The target is a bacterial polymer-forming cytoskeletal protein.

Target sequence: MANTTIGSSIVIEGEITSQEAVVVQGTVKGKIETSQSVFVENSATVEADVTGESVEVSGNVTGNVDAQTRVEIKAEGSMVGDVKSPRILIADGARYKGSIDMGQ

Starting nanobody, numbered sequentially along the chain: QVQLVESGGGLVQPRGSLRLSCAASGFIAGIRSVSWYRQAPGKEREMVSTIKRFSGETNYSDSVKGRFTISRDNAKNTVYLHMNSLKPEDTAVYYCNADRFSDSPWGQGTQVTVSS

Modelled complex:
């Protein structure tokens, strides 16, 4: 199982396009698009629109999230933006501001 | 920073049609909806139409409902306003506005004049 990790000291301003899972520990501004899962870890700051199969937020996300299957915001996670996903899980302690479109 | 550029305004006859475009460029992340507003001389800026990014839900002011249609082309980062059955009362500067989590930027506006 391959993934791509953006380490905690990395700052990317641009667009990330992948066919692998993307693990963010650093800073991404712009866009993250993958056909697989996106993991935004505790140390991460994401100021981007995110598209993936599933998206898990343990760090900070500002932007819109479009997931094919589910979005989970963990207890330590913080997100501001809109979510499109058939399922969303917001853990006790998570911070979320925005609108949710669970589709039809 | 994001730039919004309106185009397509002009002089048109009553009952005529016009298509406005609002093109977004630069740092476009976080746009949740795009709205058209208009401002006639001596009047307050008023909402005309809105389209939401994810749901695609559209809303129209009562004054334009049935005559105007908002749509978008995500590949071009552009939102359109198709204006039909135009009336002199539609004469205004039309502005687009993007709703973002951090700010709500405006375009410069495009003039629409419907002659009587």
């Amino acid at each position: 199982m391959a993934n791509t990790t953006i380490g905690s000291s990395i700052v990317i301003e641009g667009e990330i396009t992948s066919q692998e899972a993307v693990v963010v520990q650093g800073t991404v501004k712009g866009k993250i698009e993958t056909s697989q899962s996106v993991f935004v870890e505790n140390s991460a700051t994401v100021e981007a629109d995110v598209t993936g199969e599933s998206v898990e937020v343990s760090g900070n996300v500002t932007g819109n999230v479009d997931a094919q299957t589910r979005v989970e915001i963990k207890a330590e996670g913080s997100m501001v933006g809109d979510v499109k996903s058939p399922r969303i899980l917001i853990a006790d302690g998570a911070r979320y501001k925005g609108s949710i479109d669970m589709g039809q | 920073q994001v730039q919004l550029v309106e185009s397509g305004g002009g002089l048109v006859q009553p009952r005529g049609s016009l298509r406005l475009s609002c093109a977004a460029s630069g740092f476009i992340a976080g746009i949740r909806s795009v709205s058209w507003y208009r401002q006639a001389p001596g009047k307050e800026r008023e909402m005309v139409s809105t389209i939401k990014r994810f749901s695609g839900e559209t809303n129209y002011s009562d004054s334009v409902k049935g005559r105007f249609t908002i749509s978008r082309d995500n590949a071009k980062n552009t939102v359109y306003l198709h204006m039909n059955s135009l009336k002199p009362e539609d004469t205004a500067v039309y502005y687009c506005n993007a709703d973002r989590f951090s700010d709500s930027p405006w375009g410069q506006g495009t003039q629409v004049t419907v002659s009587s």

Every structure and every effect on binding described here comes from computation, not experiment.

Does R53S in the binder's CDR2 loop favour or disfavour binding to the target?

Prediction: It disfavours binding, so the starting design remains the current lead. Arg53 forms a salt bridge with target Asp49, whereas the short, neutral serine makes no lasting contact. Binder Arg32 also loses its salt bridge to target Asp82, which may add to the cost.

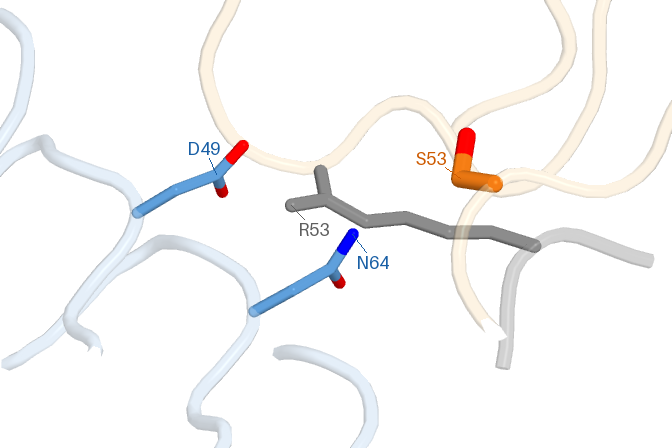
R53S near target Asp49 and Asn64, with the old side chain gray, the new one orange and target residues blue. In every panel, a dashed line is a polar contact in that particular model; the text goes by what most predictions agree on, which may be fewer bonds.

Does the R32Y variant, altered in CDR1, still hold onto the target as well as before?

Prediction: No, it is expected to hold on far less well. Arg32 rests against target Asp82 and pairs with its negative charge. Tyrosine cannot form that salt bridge, which may explain why the variant finds no reliable binding position.

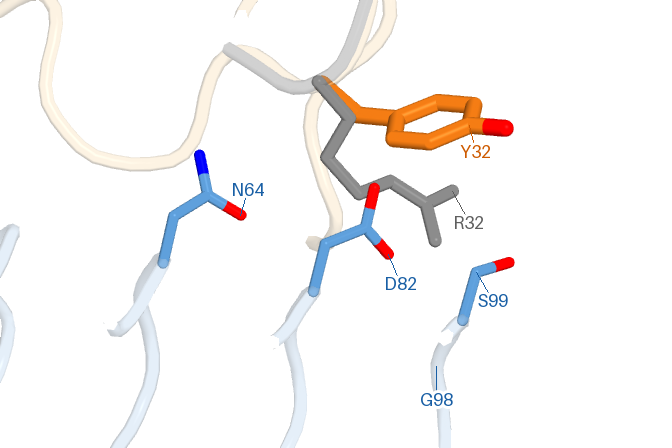
R32Y overlaid on the earlier pose, near target Asn64, Asp82 and Ser99.

If the current lead acquires R53S/D99E, in CDR2 and CDR3, which direction does binding move?

Prediction: Upward, most likely, and this variant becomes the current lead. The bridge to target Asp49 disappears again, but binder Arg32 now keeps its bridge to Asp82 and gains a hydrogen bond to target Ser99. Since R53S alone does harm, D99E makes the difference here. Neither Asp99 nor Glu99 of the binder steadily touches the target, so the effect is presumably indirect.

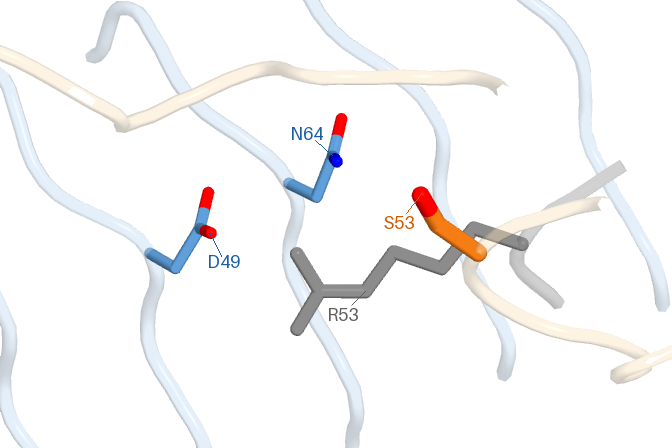
R53S beside target Asp49 and Asn64.

Does F27W in CDR1 favour or disfavour binding?

Prediction: It strongly disfavours binding. Phe27 lies against target Lys29 and Glu47, but with tryptophan the binder cannot be placed with confidence. The larger ring system may not fit there.

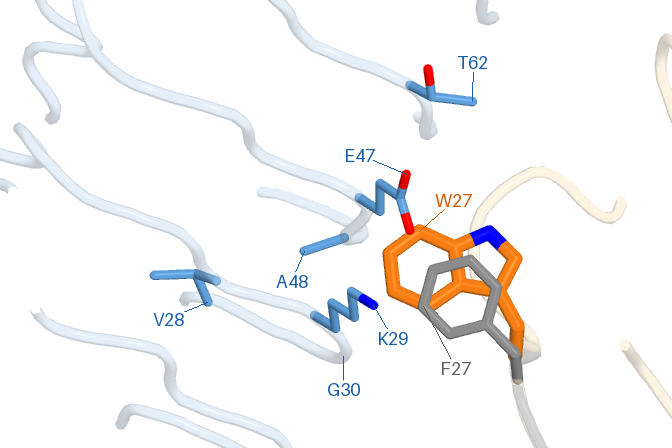
F27W overlaid on the earlier pose, near target Lys29 and Glu47.

With I28G/R32M in CDR1, does the binder hold on as well as the current lead?

Prediction: No, its modelled hold is much weaker, with no dependable pose. Ile28 only grazes target Asp49, while Arg32 bonds to Asp82 and Ser99. Losing arginine's charge is the likelier cause, although glycine could also loosen the loop.

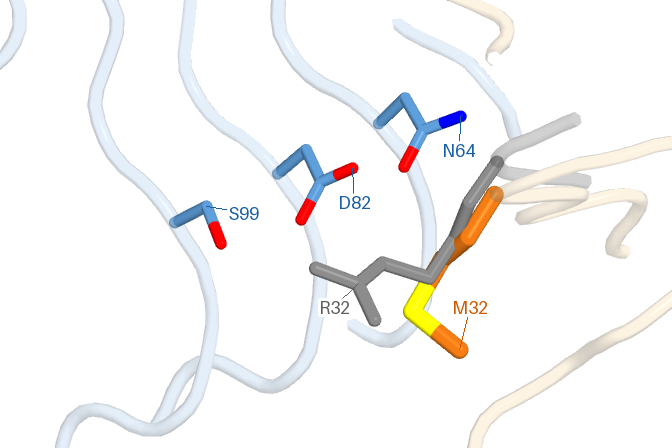
R32M with target Asn64, Asp82 and Ser99.

Suppose the current lead takes on A29S/R32D: which way does binding go?

Prediction: Sharply downward, and no convincing complex emerges. Binder Ala29 sits against target Ala48, a contact that may suit polar serine less. Replacing Arg32 with aspartate would put a negative charge beside target Asp82, so repulsion probably contributes.

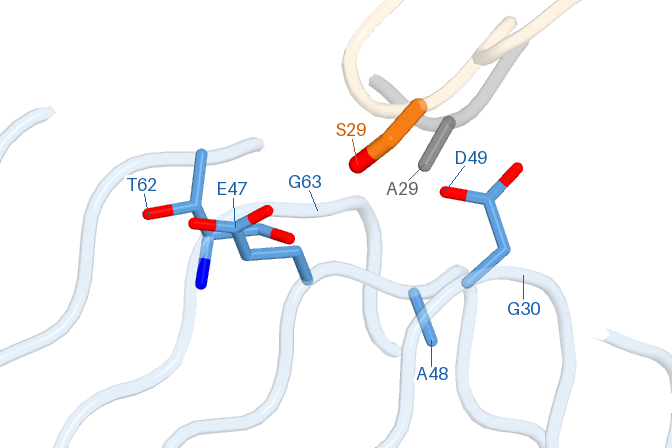
A29S overlaid on the earlier pose, near target Glu47, Ala48 and Asp49.

Is the CDR1 pair F27Y/I31Y favourable or unfavourable for binding?

Prediction: It is very unfavourable, leaving the binder's placement uncertain. Phe27 contacts target Lys29 and Glu47, and the backbone of Ile31 hydrogen-bonds to target Asn64. Either tyrosine might crowd the loop out of position.

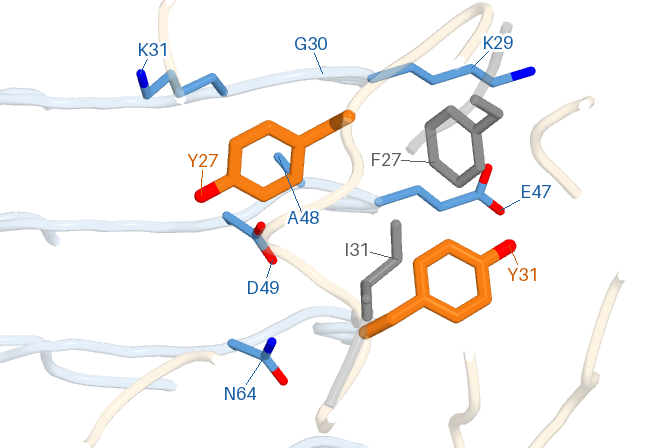
F27Y/I31Y overlaid on the earlier pose, near target Lys29, Glu47 and Asn64.

Does the I28T/A29F variant keep its grip on the target?

Prediction: No, the expected grip is far weaker, and no clear pose remains. Threonine alters only a glancing contact with target Asp49, but phenylalanine puts a large ring where little Ala29 meets target Ala48. A clash there is plausible, though the pair does not isolate it.

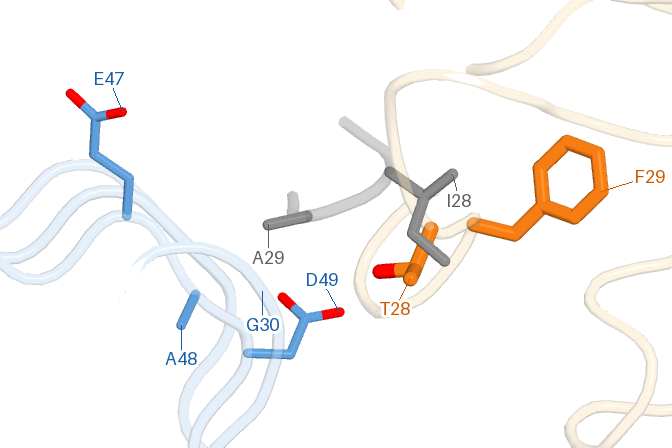
I28T/A29F overlaid on the earlier pose, near target Ala48 and Asp49.

Where does binding move if the current lead acquires A29N/F54Q?

Prediction: Far downward, most likely, with no trustworthy pose. In CDR2, Phe54 spreads across target Asn64, Val65, Asp66, Asp82, Val83 and Lys84. Glutamine may cover this patch poorly, and asparagine may be too large to replace Ala29 against target Ala48.

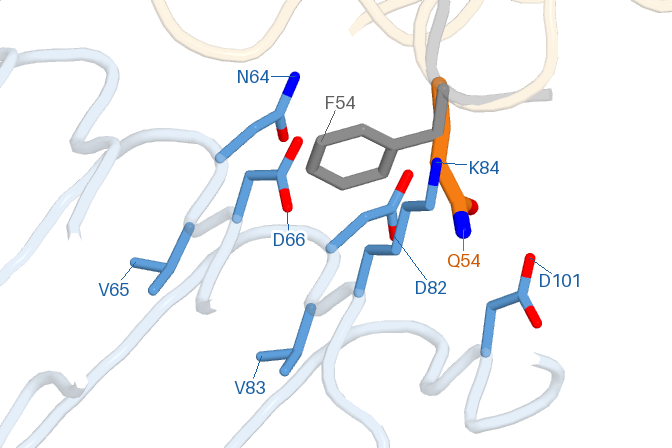
F54Q overlaid on the earlier pose, near target Asn64, Asp66, Asp82 and Lys84.

Does F54I favour or disfavour binding?

Prediction: It favours binding and joins the current lead. Ile54 still touches target Asp66, Asp82 and Lys84 but gives up Asn64, Val65 and Val83. A compact hydrophobic side chain appears sufficient, although the smaller footprint does not itself explain the gain.

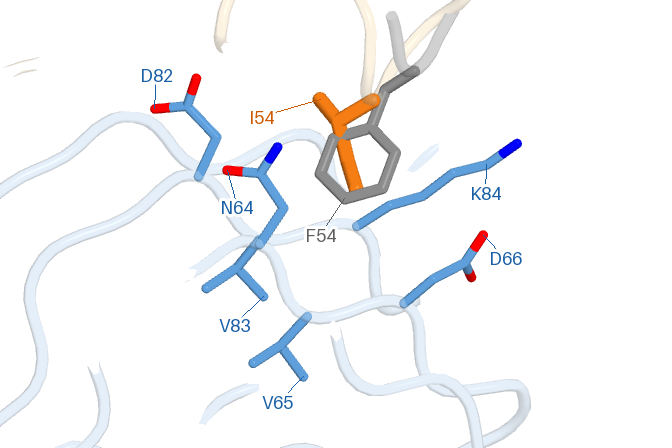
F54I with target Asn64, Asp66, Asp82 and Lys84.

Does the binder hold on just as well with F101T in CDR3?

Prediction: No, it is expected to hold on much less well. Phe101 covers target Val80, Gly81, Lys97 and Gly98, where the glycines probably let a flat ring lie close to the backbone. Threonine offers far less surface, and the variant has no well-defined pose.

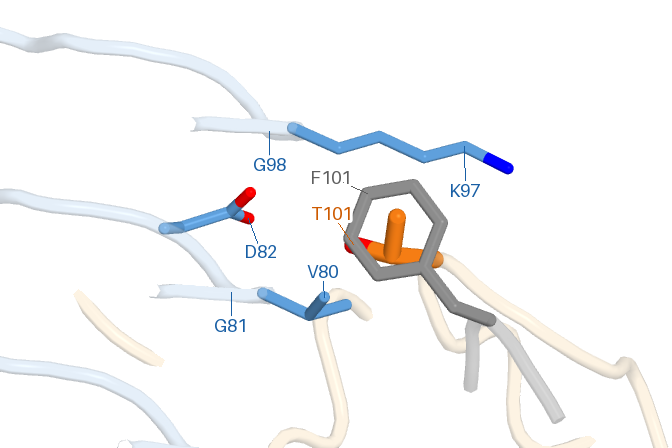
F101T with target Val80, Gly81, Lys97 and Gly98.

If G30N enters CDR1 of the current lead, which direction does binding take?

Prediction: Steeply downward. The backbone of Gly30 hydrogen-bonds to target Asp49, whereas the asparagine variant cannot be reliably positioned. Such a close approach may leave no room for a side chain, or may need a backbone shape that glycine adopts most easily.

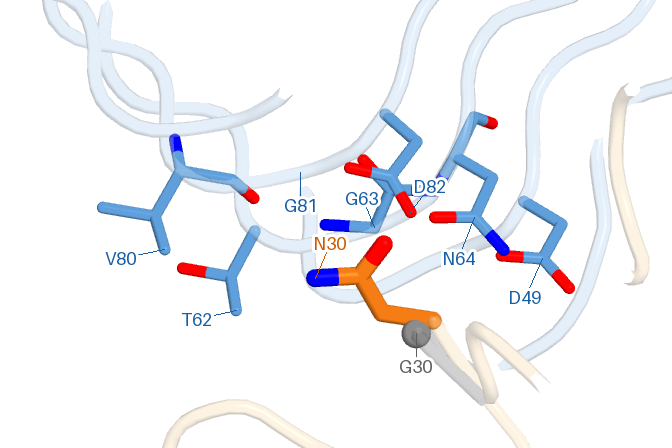
G30N overlaid on the earlier pose, near target Asp49, Gly63 and Asn64.

Does G30Q/I54D work for or against binding?

Prediction: It works heavily against binding, and no credible pose results. Glutamine adds bulk where Gly30 meets target Asp49. Aspartate replaces hydrophobic Ile54 with a negative charge beside target Asp66 and Asp82, so either substitution could be responsible.

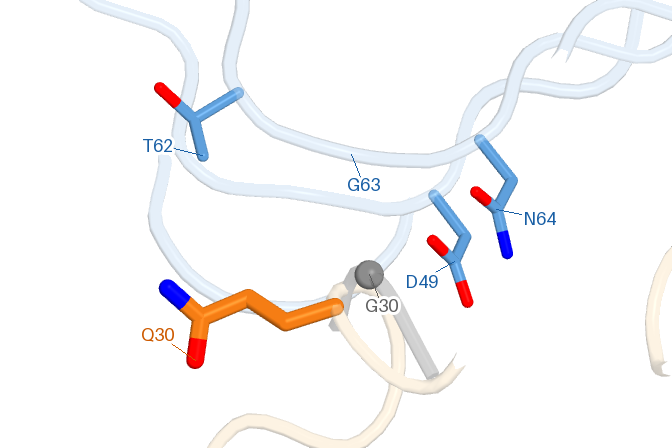
G30Q overlaid on the earlier pose, near target Asp49, Thr62 and Asn64.

Does the F27L/S55G variant hold onto the target as well as the current lead?

Prediction: Yes, and even better, so both substitutions are carried forward. Leu27 keeps the contact with target Lys29 and drops Glu47, while Gly55, like the serine before it, only brushes target Asp101. Binder Ile54 gains a contact with target Asn64. The smaller residues may let the loops settle better, but neither can be credited alone.

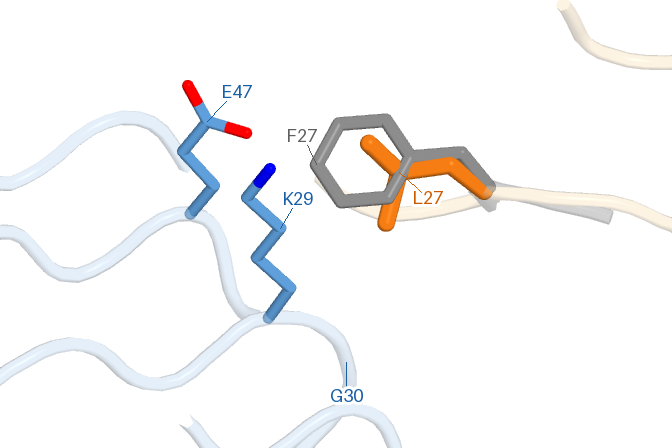
F27L with target Lys29, Gly30 and Glu47.

Should the current lead acquire I31D, which way does binding shift?

Prediction: Far downward, most likely. Ile31 bonds to target Asn64 through its backbone, which aspartate could in principle also do, yet the variant lacks a settled pose. The side chain may help shape the loop, or the new charge may be repelled by target Asp49.

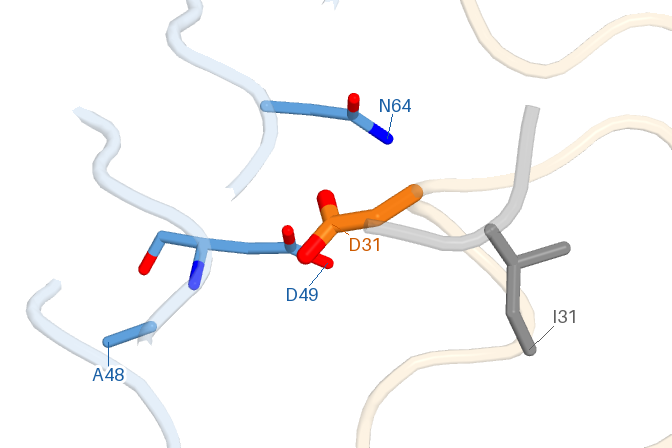
I31D overlaid on the earlier pose, near target Ala48, Asp49 and Asn64.

Does G30A/R32N favour or disfavour binding?

Prediction: It strongly disfavours binding, with no secure placement on the target. Alanine adds a methyl group where Gly30 approaches target Asp49, and neutral asparagine cannot reproduce the salt bridge from Arg32 to target Asp82. Both may contribute.

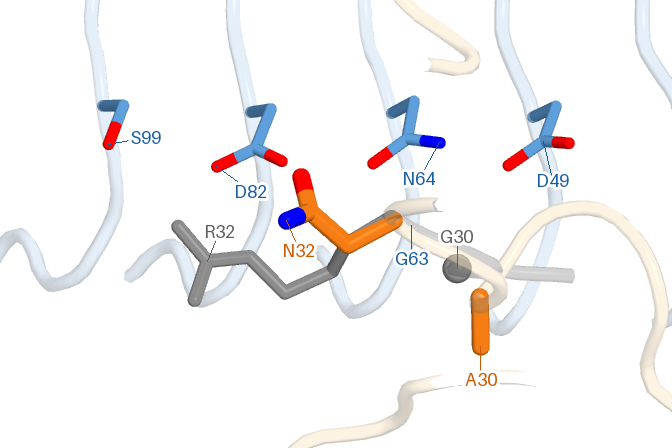
G30A/R32N overlaid on the earlier pose, near target Asp49, Asp82 and Ser99.

The best design overall carries F27L/R53S/F54I/S55G/D99E. It is predicted to bind far better than the starting nanobody, with a confidently modelled interface.

Final sequence: QVQLVESGGGLVQPRGSLRLSCAASGLIAGIRSVSWYRQAPGKEREMVSTIKSIGGETNYSDSVKGRFTISRDNAKNTVYLHMNSLKPEDTAVYYCNAERFSDSPWGQGTQVTVSS

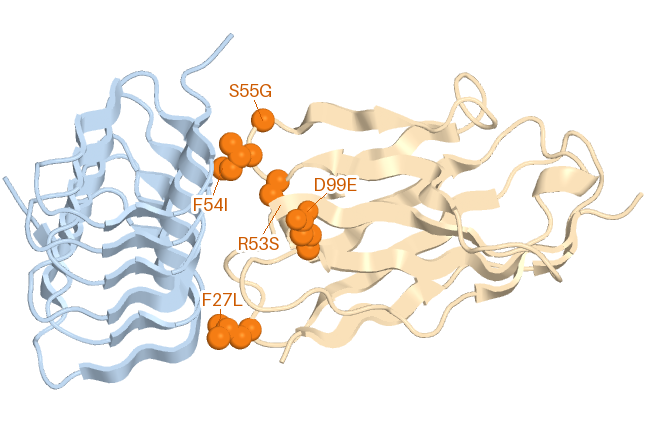
The whole final complex, with the target pale blue, the binder pale orange and the side chains that differ from the start as orange spheres.

Against this largely strand-built site, the predictions favour a close-fitting CDR1. Small Ala29 meets target Ala48, the backbones of Gly30 and Ile31 bond to target Asp49 and Asn64, and long, positive Arg32 reaches target Asp82 and Ser99. Hydrophobic binder residues complete the interface: medium-sized Leu27 on Lys29, compact Ile54 on Asn64, Asp82 and Lys84, and aromatic Phe101 over Val80, Gly81, Lys97 and Gly98. The salt bridge from binder Arg53 is dispensable when Glu99 is present.

The predictions argue against replacing the binder's Gly30 or Arg32, putting tryptophan at position 27, or shrinking Phe101 to threonine. They also discourage aspartate at position 31 and, on the evidence of paired substitutions only, larger residues at 29 and polar or acidic ones at 54.